# Mutating an antibody Fv against a Roadblock/LAMTOR2 domain

The surface covered by this antibody Fv takes in the target's N-terminal helix, neighbouring strands and a loop that leads into a further helix. The target is a Roadblock/LAMTOR2 domain-containing protein from Methanomicrobiales. All structures and binding outcomes here are computed, not measured.

Target sequence: MTEKHPLREKIQGFIDEIMALEGVEACALVSRDGLVMGKCFEQHIPASTFAAMSATMLASSEASASIVHIKPPHVVLAEADNATILVMGAGSGALITSLLNVSADITSVKGQLTELARRIGEEV

Starting Fv: VH: QVQLVQSGAEVRKPGASVTVSCKTSGYTSTSGAIVWVRQAPGQGLEWMGVIYIAHGKAYFAQKFKGRVTLTRDTSTSTVFMELSSLRSDDTAIYYCAREYYGLTLGPDDGDQDFWGQGTLVTVSS VL: DIVMTQSPLSLPVTPGEAASISCRSSQSLDDGFFGPDLDWYLQKPGQSPQLLIYLASNRYTGVPHRFSGSGSGTEFTLKISRVEAEDVGVYYCMQSSIGITFGQGTKVEIK

Modelled complex:
């Protein structure tokens, strides 16, 4: 089968946009069931495992919100002393996960990722 | 027609450095990635690293960290691979190849080969 | 690093004969949304590598239908239904799930 993958091409473009944000060290676009659509990580990092765990983080936070009768979270942050993991839904089928260094402006990155997540959700 | 054109063969002594260039011909690219792979005589393919054109970040195989530098010049659509502290076992053909938007090391639909022609680097004392 | 192991490393064939090359990864490659991050390349004598199969089973544009790929998890196979003289060369599997790793290569030659 001769095949061109317009969606894969768009996903790499989105990965490039995420990586251009100040303070972003790595990222992935992931399906809600934890499969990698696109990524940019150093070789030693098991990006697919990280992506699967990011999907679990988002799903668990959504379940917790449902239990306590609040709306699904817009973003999940795991803040460590030396980095932040930021996970955000992108439409009904996908999510963004990213690794932010200590110099990142979390509010600014979150705002820019929110707009990008909307665009991703329209394409996926 | 799009091609990756590499600089010519190089001879170096151990301890020196070498730079191989890889230019996208017939099309200016501002996106995607260039992957570097080498092949020692009679041996298989070995990945060295990747540079992403849009933001210039580069990632390396662990074996080559600290010895390889990847840079790009977007105005000339050229990427450069510098390998330092050369040893005789660095003698190899060095290839650049285009990774295009999550596709593999090769052309996208309807395009020509996105593997460079290869650059022989010989390290001899 | 994911280790890719090819078998056999040398494969002499008679023209018209079928050929089969296996590739095993040290861990599952089933983590990609579009399919396993496993590709097959052919390097003909004196040439740069060329893509044959991507995502384990998709033939790249212009690749003859005698080439087919299959597999999932850690086990992958490239088959050539009827080997032709132009198919000689070294075949490599490649994973791109964690970094990039090539198999050792399988040299296919006419005997």
């Amino acid at each position: 089968m001769t095949e061109k993958h317009p969606l894969r091409e768009k996903i790499q473009g989105f990965i490039d946009e995420i990586m251009a944000l100040e303070g972003v060290e790595a990222c992935a676009l992931v399906s809600r069931d934890g499969l990698v659509m696109g990524k940019c990580f150093e070789q030693h990092i098991p990006a697919s495992t990280f992506a699967a765990m990011s999907a679990t983080m988002l799903a668990s936070s959504e379940a917790s919100a449902s239990i306590v009768h609040i709306k699904p979270p817009h973003v999940v942050l795991a803040e460590a002393d030396n980095a932040t993991i930021l996970v955000m839904g992108a439409g009904s089928g996908a999510l963004i996960t990213s690794l932010l260094n200590v110099s990142a402006d979390i509010t600014s990155v979150k705002g820019q990722l929110t707009e990008l997540a909307r665009r991703i959700g329209e394409e996926v | 027609q799009v091609q990756l054109v590499q600089s010519g063969a190089e001879v170096r002594k151990p301890g020196a450095s070498v730079t191989v260039s890889c230019k996208t011909s017939g099309y200016t690219s501002t996106s995607g990635a260039i992957v570097w792979v080498r092949q020692a005589p009679g041996q298989g393919l070995e990945w060295m690293g990747v540079i992403y054109i849009a933001h210039g970040k580069a990632y390396f195989a662990q074996k080559f960290k600290g010895r390889v530098t990847l840079t790009r010049d977007t105005s000339t659509s050229t990427v450069f691979m510098e390998l330092s502290s050369l040893r005789s076992d660095d003698t190899a053909i060095y290839y650049c190849a285009r990774e295009y938007y999550g596709l593999t090391l090769g052309p996208d639909d309807g395009d020509q080969d996105f593997w460079g022609q290869g650059t022989l680097v010989t390290v001899s004392s | 690093d994911i280790v890719m192991t090819q078998s056999p490393l040398s494969l002499p064939v008679t023209p018209g004969e079928a050929a089969s090359i296996s590739c095993r990864s040290s861990q599952s490659l089933d983590d990609g949304f579009f399919g396993p991050d496993l590709d097959w390349y052919l390097q003909k004598p004196g040439q740069s590598p060329q893509l044959l199969i991507y995502l384990a089973s998709n033939r790249y544009t212009g690749v003859p239908h005698r080439f087919s790929g299959s597999g999932s998890g850690t086990e992958f196979t490239l088959k050539i239904s009827r080997v032709e003289a132009e198919d000689v060369g070294v075949y490599y599997c490649m994973q791109s799930s964690i970094g990039i790793t090539f198999g050792q290569g399988t040299k296919v030659e006419i005997k």

Numbering runs sequentially along each chain and follows no antibody scheme. In the starting model, light-chain CDR-L1 pairs its backbone with the target strand at Val36, while CDR-L3 meets target Lys39 and Pro46. Heavy-chain CDR-H2 reaches from target Asp16 to Glu42, and CDR-H3 faces the N-terminal helix. Each design is made from and compared with the template, the best sequence so far.

## Design 1: heavy-chain Y52I and L103D, light-chain S97K

Our calculations indicate that these mutations disfavor complex formation. Heavy-chain Tyr52 rests against target Cys40, which isoleucine only grazes. Heavy-chain Asp103 gains a backbone hydrogen bond to target Lys4 but puts its negative charge beside Glu9. Light-chain Lys97 keeps the backbone bond to target Lys39. Lost packing and charge repulsion are both plausible costs.

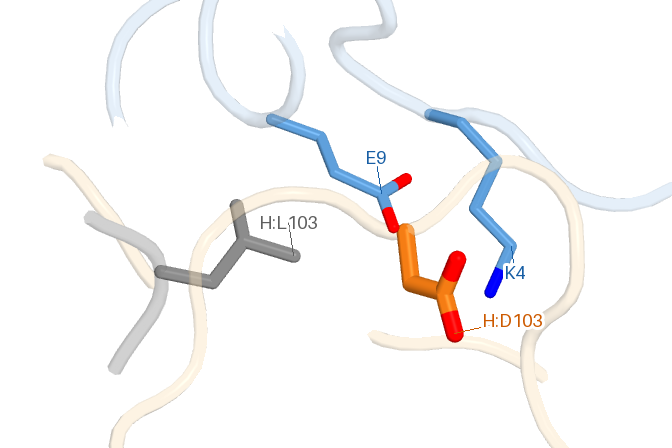
Heavy-chain L103D near target Lys4 and Glu9, with the old binder laid onto the new pose (old side chain gray, new one orange, target residues blue). Throughout, dashed lines are the polar contacts of just the one model drawn; the text follows the consensus of the predictions, so the two can differ.

## Design 2: light-chain G32Y and F34L

Bearing these mutations, the Fv is predicted to bind far less strongly. In the template, light-chain Gly32 skims target Leu35 and Val36, and light-chain Phe34 lies against Leu7, Arg8 and Met37. The variant cannot be placed reliably, so its contacts are unknown. Crowding at the strand or loss of the phenylalanine ring could be responsible.

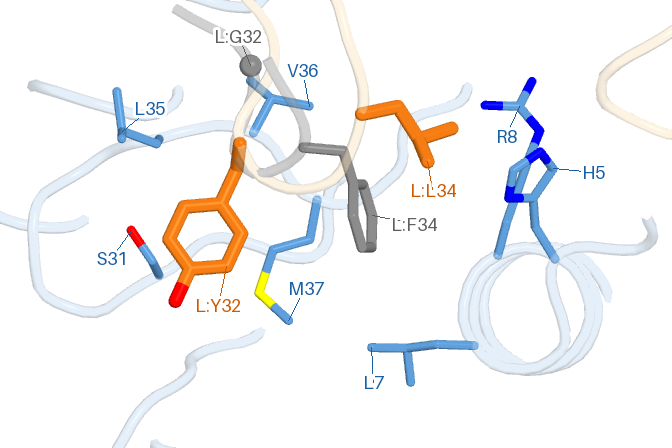
Light-chain G32Y and F34L with target His5, Leu7, Arg8, Ser31, Leu35, Val36 and Met37.

## Design 3: light-chain F34A

F34A sends predicted binding sharply downward, again leaving no trustworthy model of the complex. Light-chain Phe34 bridges the target helix, at Leu7 and Arg8, and the strand, at Met37. A methyl group cannot span that space, and the size of the loss suggests that the ring is an anchor.

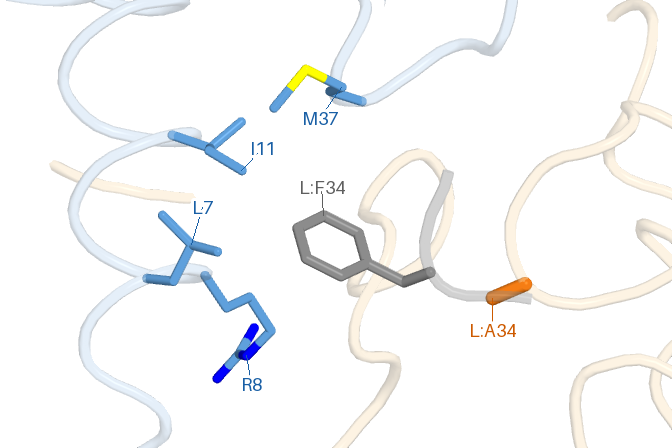
Light-chain F34A with target Leu7, Arg8, Ile11 and Met37.

## Design 4: heavy-chain Y100R, light-chain F34Y and I98H

Against the template, this combination is predicted to leave binding about unchanged. Light-chain Tyr34 stays against target Arg8 and Met37, giving up Leu7 but hydrogen bonding to the Met37 backbone. Heavy-chain Arg100 loses the tyrosine's bond to target Glu9, and light-chain His98 loses the packing against target Pro46. Keeping an aromatic ring at light-chain 34 appears tolerable, although gains and losses may cancel here.

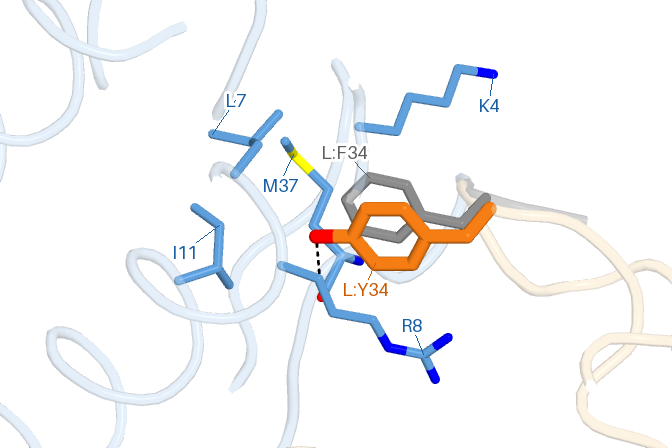
Light-chain F34Y with target Lys4, Leu7, Arg8, Ile11 and Met37.

## Design 5: light-chain F34L

With F34L alone, the Fv is expected to be a far inferior binder, and its placement is uncertain. This mutation is enough to account for design 2, leaving the effect of G32Y unknown. Hydrophobicity by itself seems insufficient: branched leucine lacks the reach and flat face that phenylalanine offers target Leu7, Arg8 and Met37.

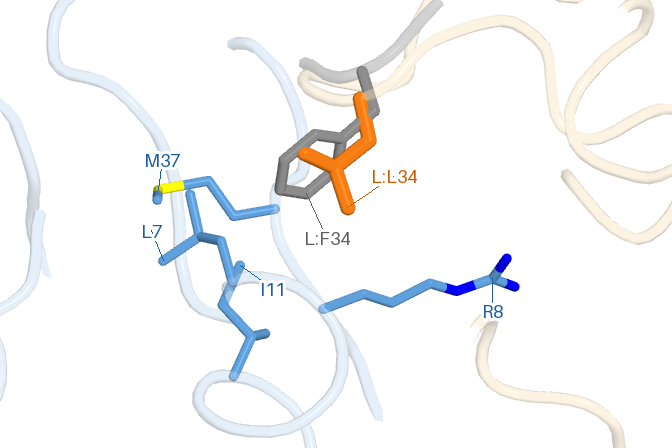
Light-chain F34L with target Leu7, Arg8, Ile11 and Met37.

## Design 6: light-chain F34D

Our calculations indicate that F34D disfavors the complex, though less severely than alanine or leucine. Light-chain Asp34 trades the ring's packing for a salt bridge with target Arg8. Its neighbour, light-chain Phe33, shifts from target Ser31 and Leu35 toward Leu7. The charge pair probably compensates in part for the missing ring.

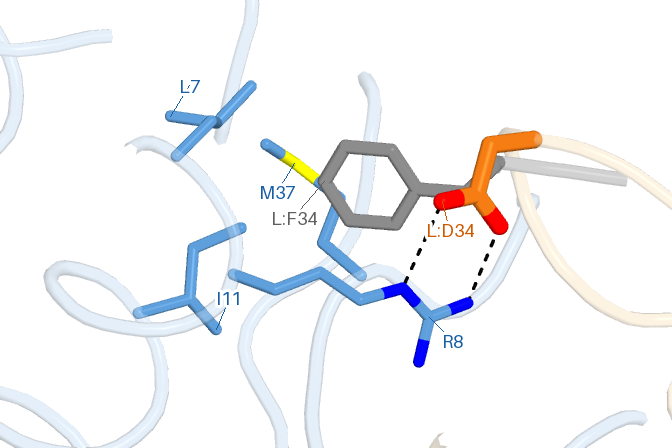
Light-chain F34D with target Leu7, Arg8, Ile11 and Met37.

## Design 7: heavy-chain Y59A, light-chain F33I and Y54W

Carrying these mutations, the Fv binds less strongly in the model. Heavy-chain Ala59 gives up most of the tyrosine's coverage of target Cys40, Phe41 and Glu42. Light-chain Ile33 keeps target Leu35, Met37 and the Val36 backbone bond but loses Ser31, while light-chain Trp54 loses the hydrogen bond to target His5. New salt bridges from light-chain Asp31 and Asp37 to target Lys39 apparently cannot offset the reduced aromatic contact.

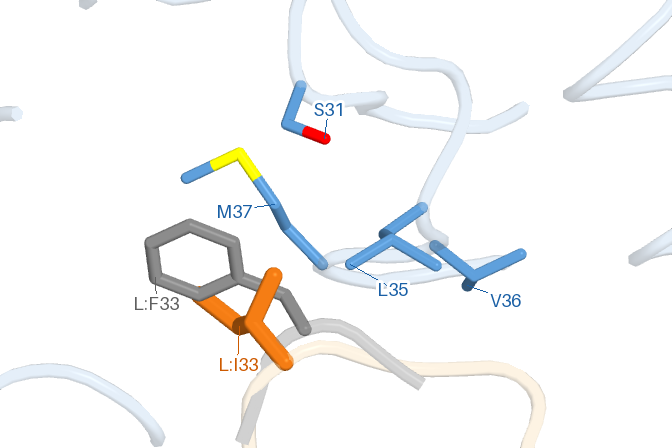
Light-chain F33I with target Ser31, Leu35, Val36 and Met37.

## Design 8: heavy-chain H55N and L103E

Predicted binding moves in neither direction with this pair. Heavy-chain Asn55 replaces histidine's packing against target Met19 with a hydrogen bond to that residue's backbone. Heavy-chain Glu103 contacts target Glu9, where leucine had no lasting partner. Additional bonds appear from heavy-chain Gly32 and Tyr100 to the target's N-terminal region, but exposed hydrogen bonds compete with water and may add little.

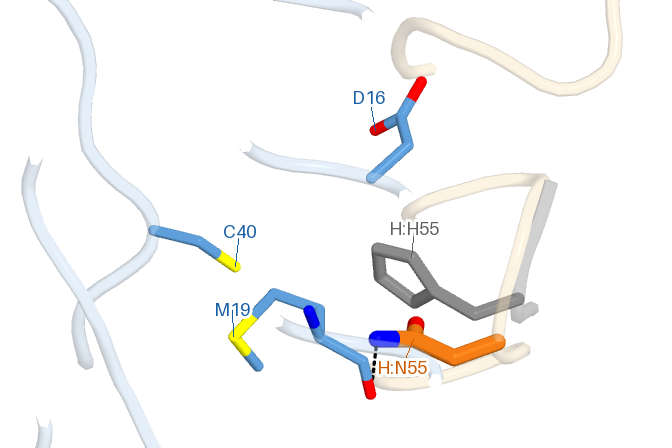
Heavy-chain H55N with target Asp16, Met19 and Cys40.

## Design 9: heavy-chain G32I, light-chain Y54W and R59Y

Relative to the template, these mutations are predicted to give much the same binding. Light-chain Trp54 still lies against target His5 without the tyrosine's hydrogen bond, so that bond seems dispensable in this setting. Heavy-chain Ile32 and light-chain Tyr59 make no persistent contact, and the residues they replace only brushed target Asp16 and Met1, respectively.

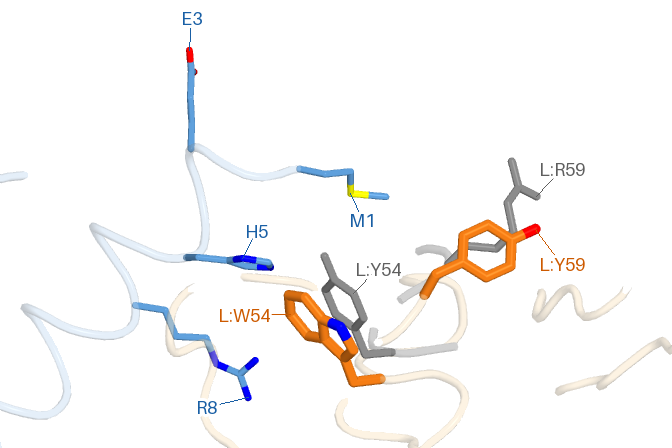
Light-chain Y54W and R59Y with target Met1, Glu3, His5 and Arg8.

## Design 10: heavy-chain L103N, light-chain F33Y

With this pair installed, the Fv is expected to be a superior binder, and it becomes the template. Light-chain Tyr33 preserves the packing against target Ser31, Leu35 and Met37 and the backbone bond to Val36. Heavy-chain Asn103, like leucine, has no stable partner, and the salt bridge from heavy-chain Lys65 to target Glu42 disappears. The contacts do not explain the gain, and neither mutation can be credited alone.

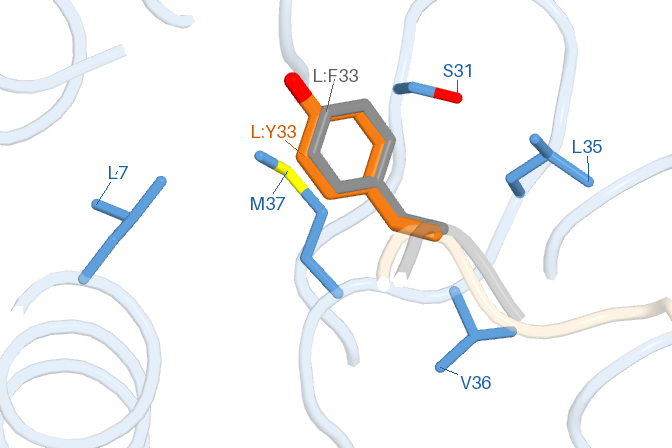
Light-chain F33Y with target Leu7, Ser31, Leu35, Val36 and Met37.

## Design 11: light-chain D31G

Our calculations indicate that D31G favors complex formation, so it joins the template. Light-chain Gly31 keeps the backbone hydrogen bond with target Val36 while shedding aspartate's hydrogen bond and packing with Ser48. The main chain seems to be what matters here. Glycine may let the loop settle against the strand without the cost of partly burying a charge.

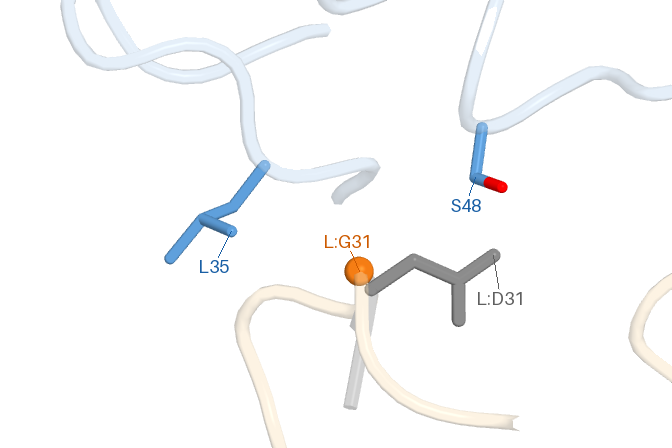
Light-chain D31G with target Leu35 and Ser48.

## Design 12: heavy-chain K57G, light-chain G99N

Bearing these mutations, the Fv is predicted to bind less strongly. Light-chain Asn99 keeps the backbone bond with target Gln43 and adds packing there and at His44, plus a bond to the His44 backbone. Heavy-chain Gly57, however, loses lysine's contact with target Met19 and its bond to the Val24 backbone. Heavy-chain Ala54 and Tyr59 also lose contacts, suggesting that a loosened CDR-H2 outweighs the additions.

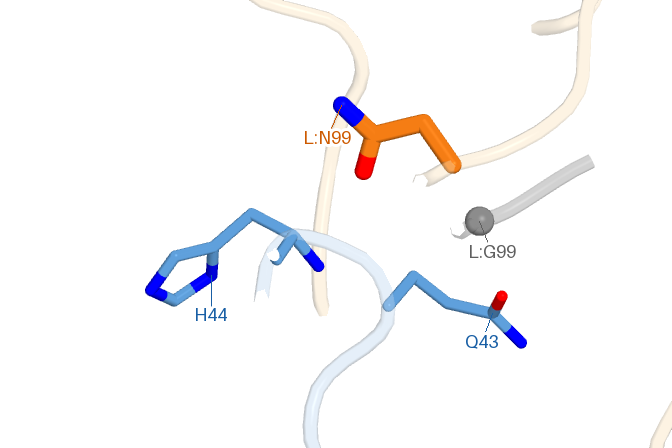
Light-chain G99N with target Gln43 and His44.

## Design 13: heavy-chain K57R, Y101L and L105D

Predicted binding moves upward with this combination, and all three mutations enter the template. Heavy-chain Arg57 retains packing against target Met19 and extends lysine's Val24 backbone bond to the backbones of Met19 and Glu25. Heavy-chain Leu101 lies against target Glu9 and Gln12, whereas tyrosine contacted His5, Arg8 and Glu9. Heavy-chain 105 stays clear of the target. Arginine's branched set of donors suits exposed carbonyls and is a plausible contributor, though it is not tested alone.

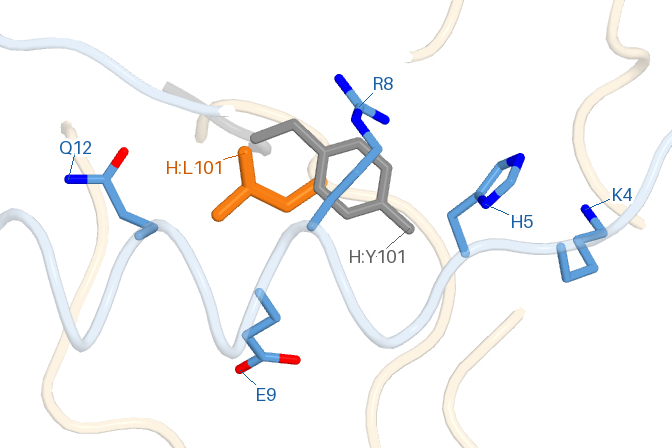
Heavy-chain Y101L with target Lys4, His5, Arg8, Glu9 and Gln12.

## Design 14: light-chain G31R

Against the template, G31R is predicted to make a poorer binder. Light-chain Arg31 keeps the backbone bond with target Val36 and restores contact with Ser48, but light-chain Phe34 loses target Ile11 and heavy-chain His55 loses target Asp16. Glycine outperforms both an acidic and a basic residue here, suggesting that bulk or charge disturbs how the loop sits.

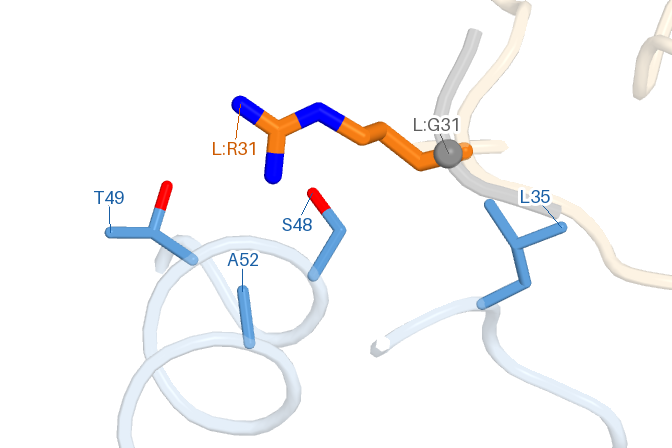
Light-chain G31R with target Leu35, Ser48, Thr49 and Ala52.

## Design 15: heavy-chain Y52D, light-chain G32L

With these mutations, the Fv is expected to be a far inferior binder, with no dependable bound arrangement. Heavy-chain Asp52 removes the ring from target Cys40 and may bring negative charge near Asp16. Light-chain Leu32 adds bulk where glycine passes target Leu35 and Val36. Either could be the cause.

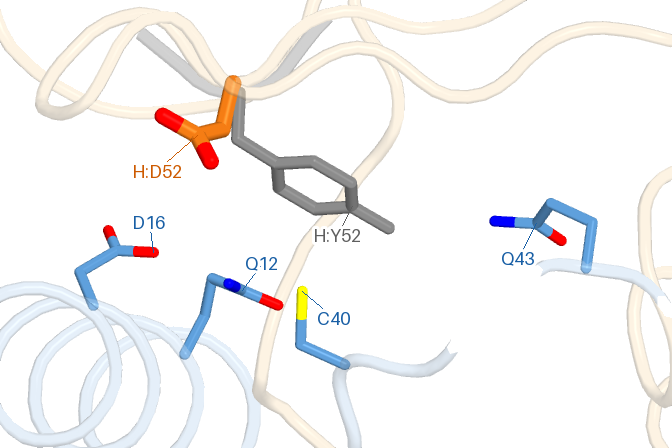
Heavy-chain Y52D with target Gln12, Asp16, Cys40 and Gln43, the variant laid onto the earlier design's pose.

## Design 16: heavy-chain S29G and Y59Q

Our calculations indicate that this pair disfavors the complex. Heavy-chain Gly29 loses serine's hydrogen bond to target Glu9. Heavy-chain Gln59 bonds to target Gln43 and the Phe41 backbone, but its packing shrinks to Gln43, whereas tyrosine covers Cys40 through Gln43. As with alanine in design 7, losing the broad ring is a likely cost, although neither design isolates it.

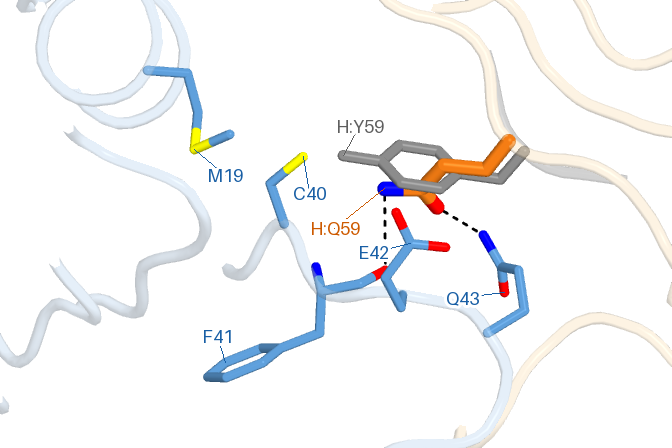
Heavy-chain Y59Q with target Met19, Cys40, Phe41, Glu42 and Gln43.

## The best design and what the target favors

Design 13 is the best overall, with a confidently modelled interface and far better predicted binding than the starting Fv. It carries heavy-chain K57R, Y101L, L103N and L105D, and light-chain D31G and F33Y.

Final Fv: VH: QVQLVQSGAEVRKPGASVTVSCKTSGYTSTSGAIVWVRQAPGQGLEWMGVIYIAHGRAYFAQKFKGRVTLTRDTSTSTVFMELSSLRSDDTAIYYCAREYLGNTDGPDDGDQDFWGQGTLVTVSS VL: DIVMTQSPLSLPVTPGEAASISCRSSQSLDGGYFGPDLDWYLQKPGQSPQLLIYLASNRYTGVPHRFSGSGSGTEFTLKISRVEAEDVGVYYCMQSSIGITFGQGTKVEIK

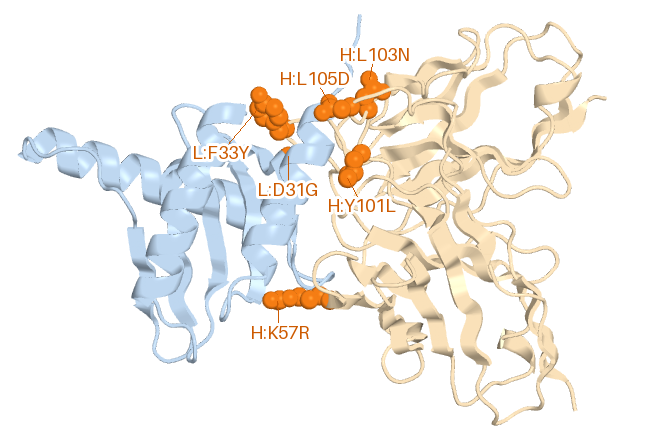
The whole final complex, with the target pale blue, the binder pale orange and the side chains that differ from the start as orange spheres.

The predictions most clearly favor an aromatic ring at light-chain 34, where phenylalanine finally contacts target His5, Leu7, Arg8, Ile11 and Met37. Tyrosine appears tolerated, while alanine, leucine and aspartate do not. They also favor glycine at light-chain 31, which pairs with the Val36 backbone, and are consistent with tyrosine at light-chain 33 over target Leu35 and Met37.

Evidence from combined mutations is less certain. It favors tyrosines at heavy-chain 52 and 59 over the target's Cys40 to Gln43 stretch, and a long hydrogen-bond donor, preferably arginine, at heavy-chain 57 for the backbone of Met19, Val24 and Glu25. Leucine at heavy-chain 101 and neutral asparagine at 103 fit beside the target's N-terminal helix.

The predictions argue against large or charged side chains at light-chain 31, perhaps against bulk at light-chain 32, and against trading broad aromatic packing for isolated hydrogen bonds or salt bridges.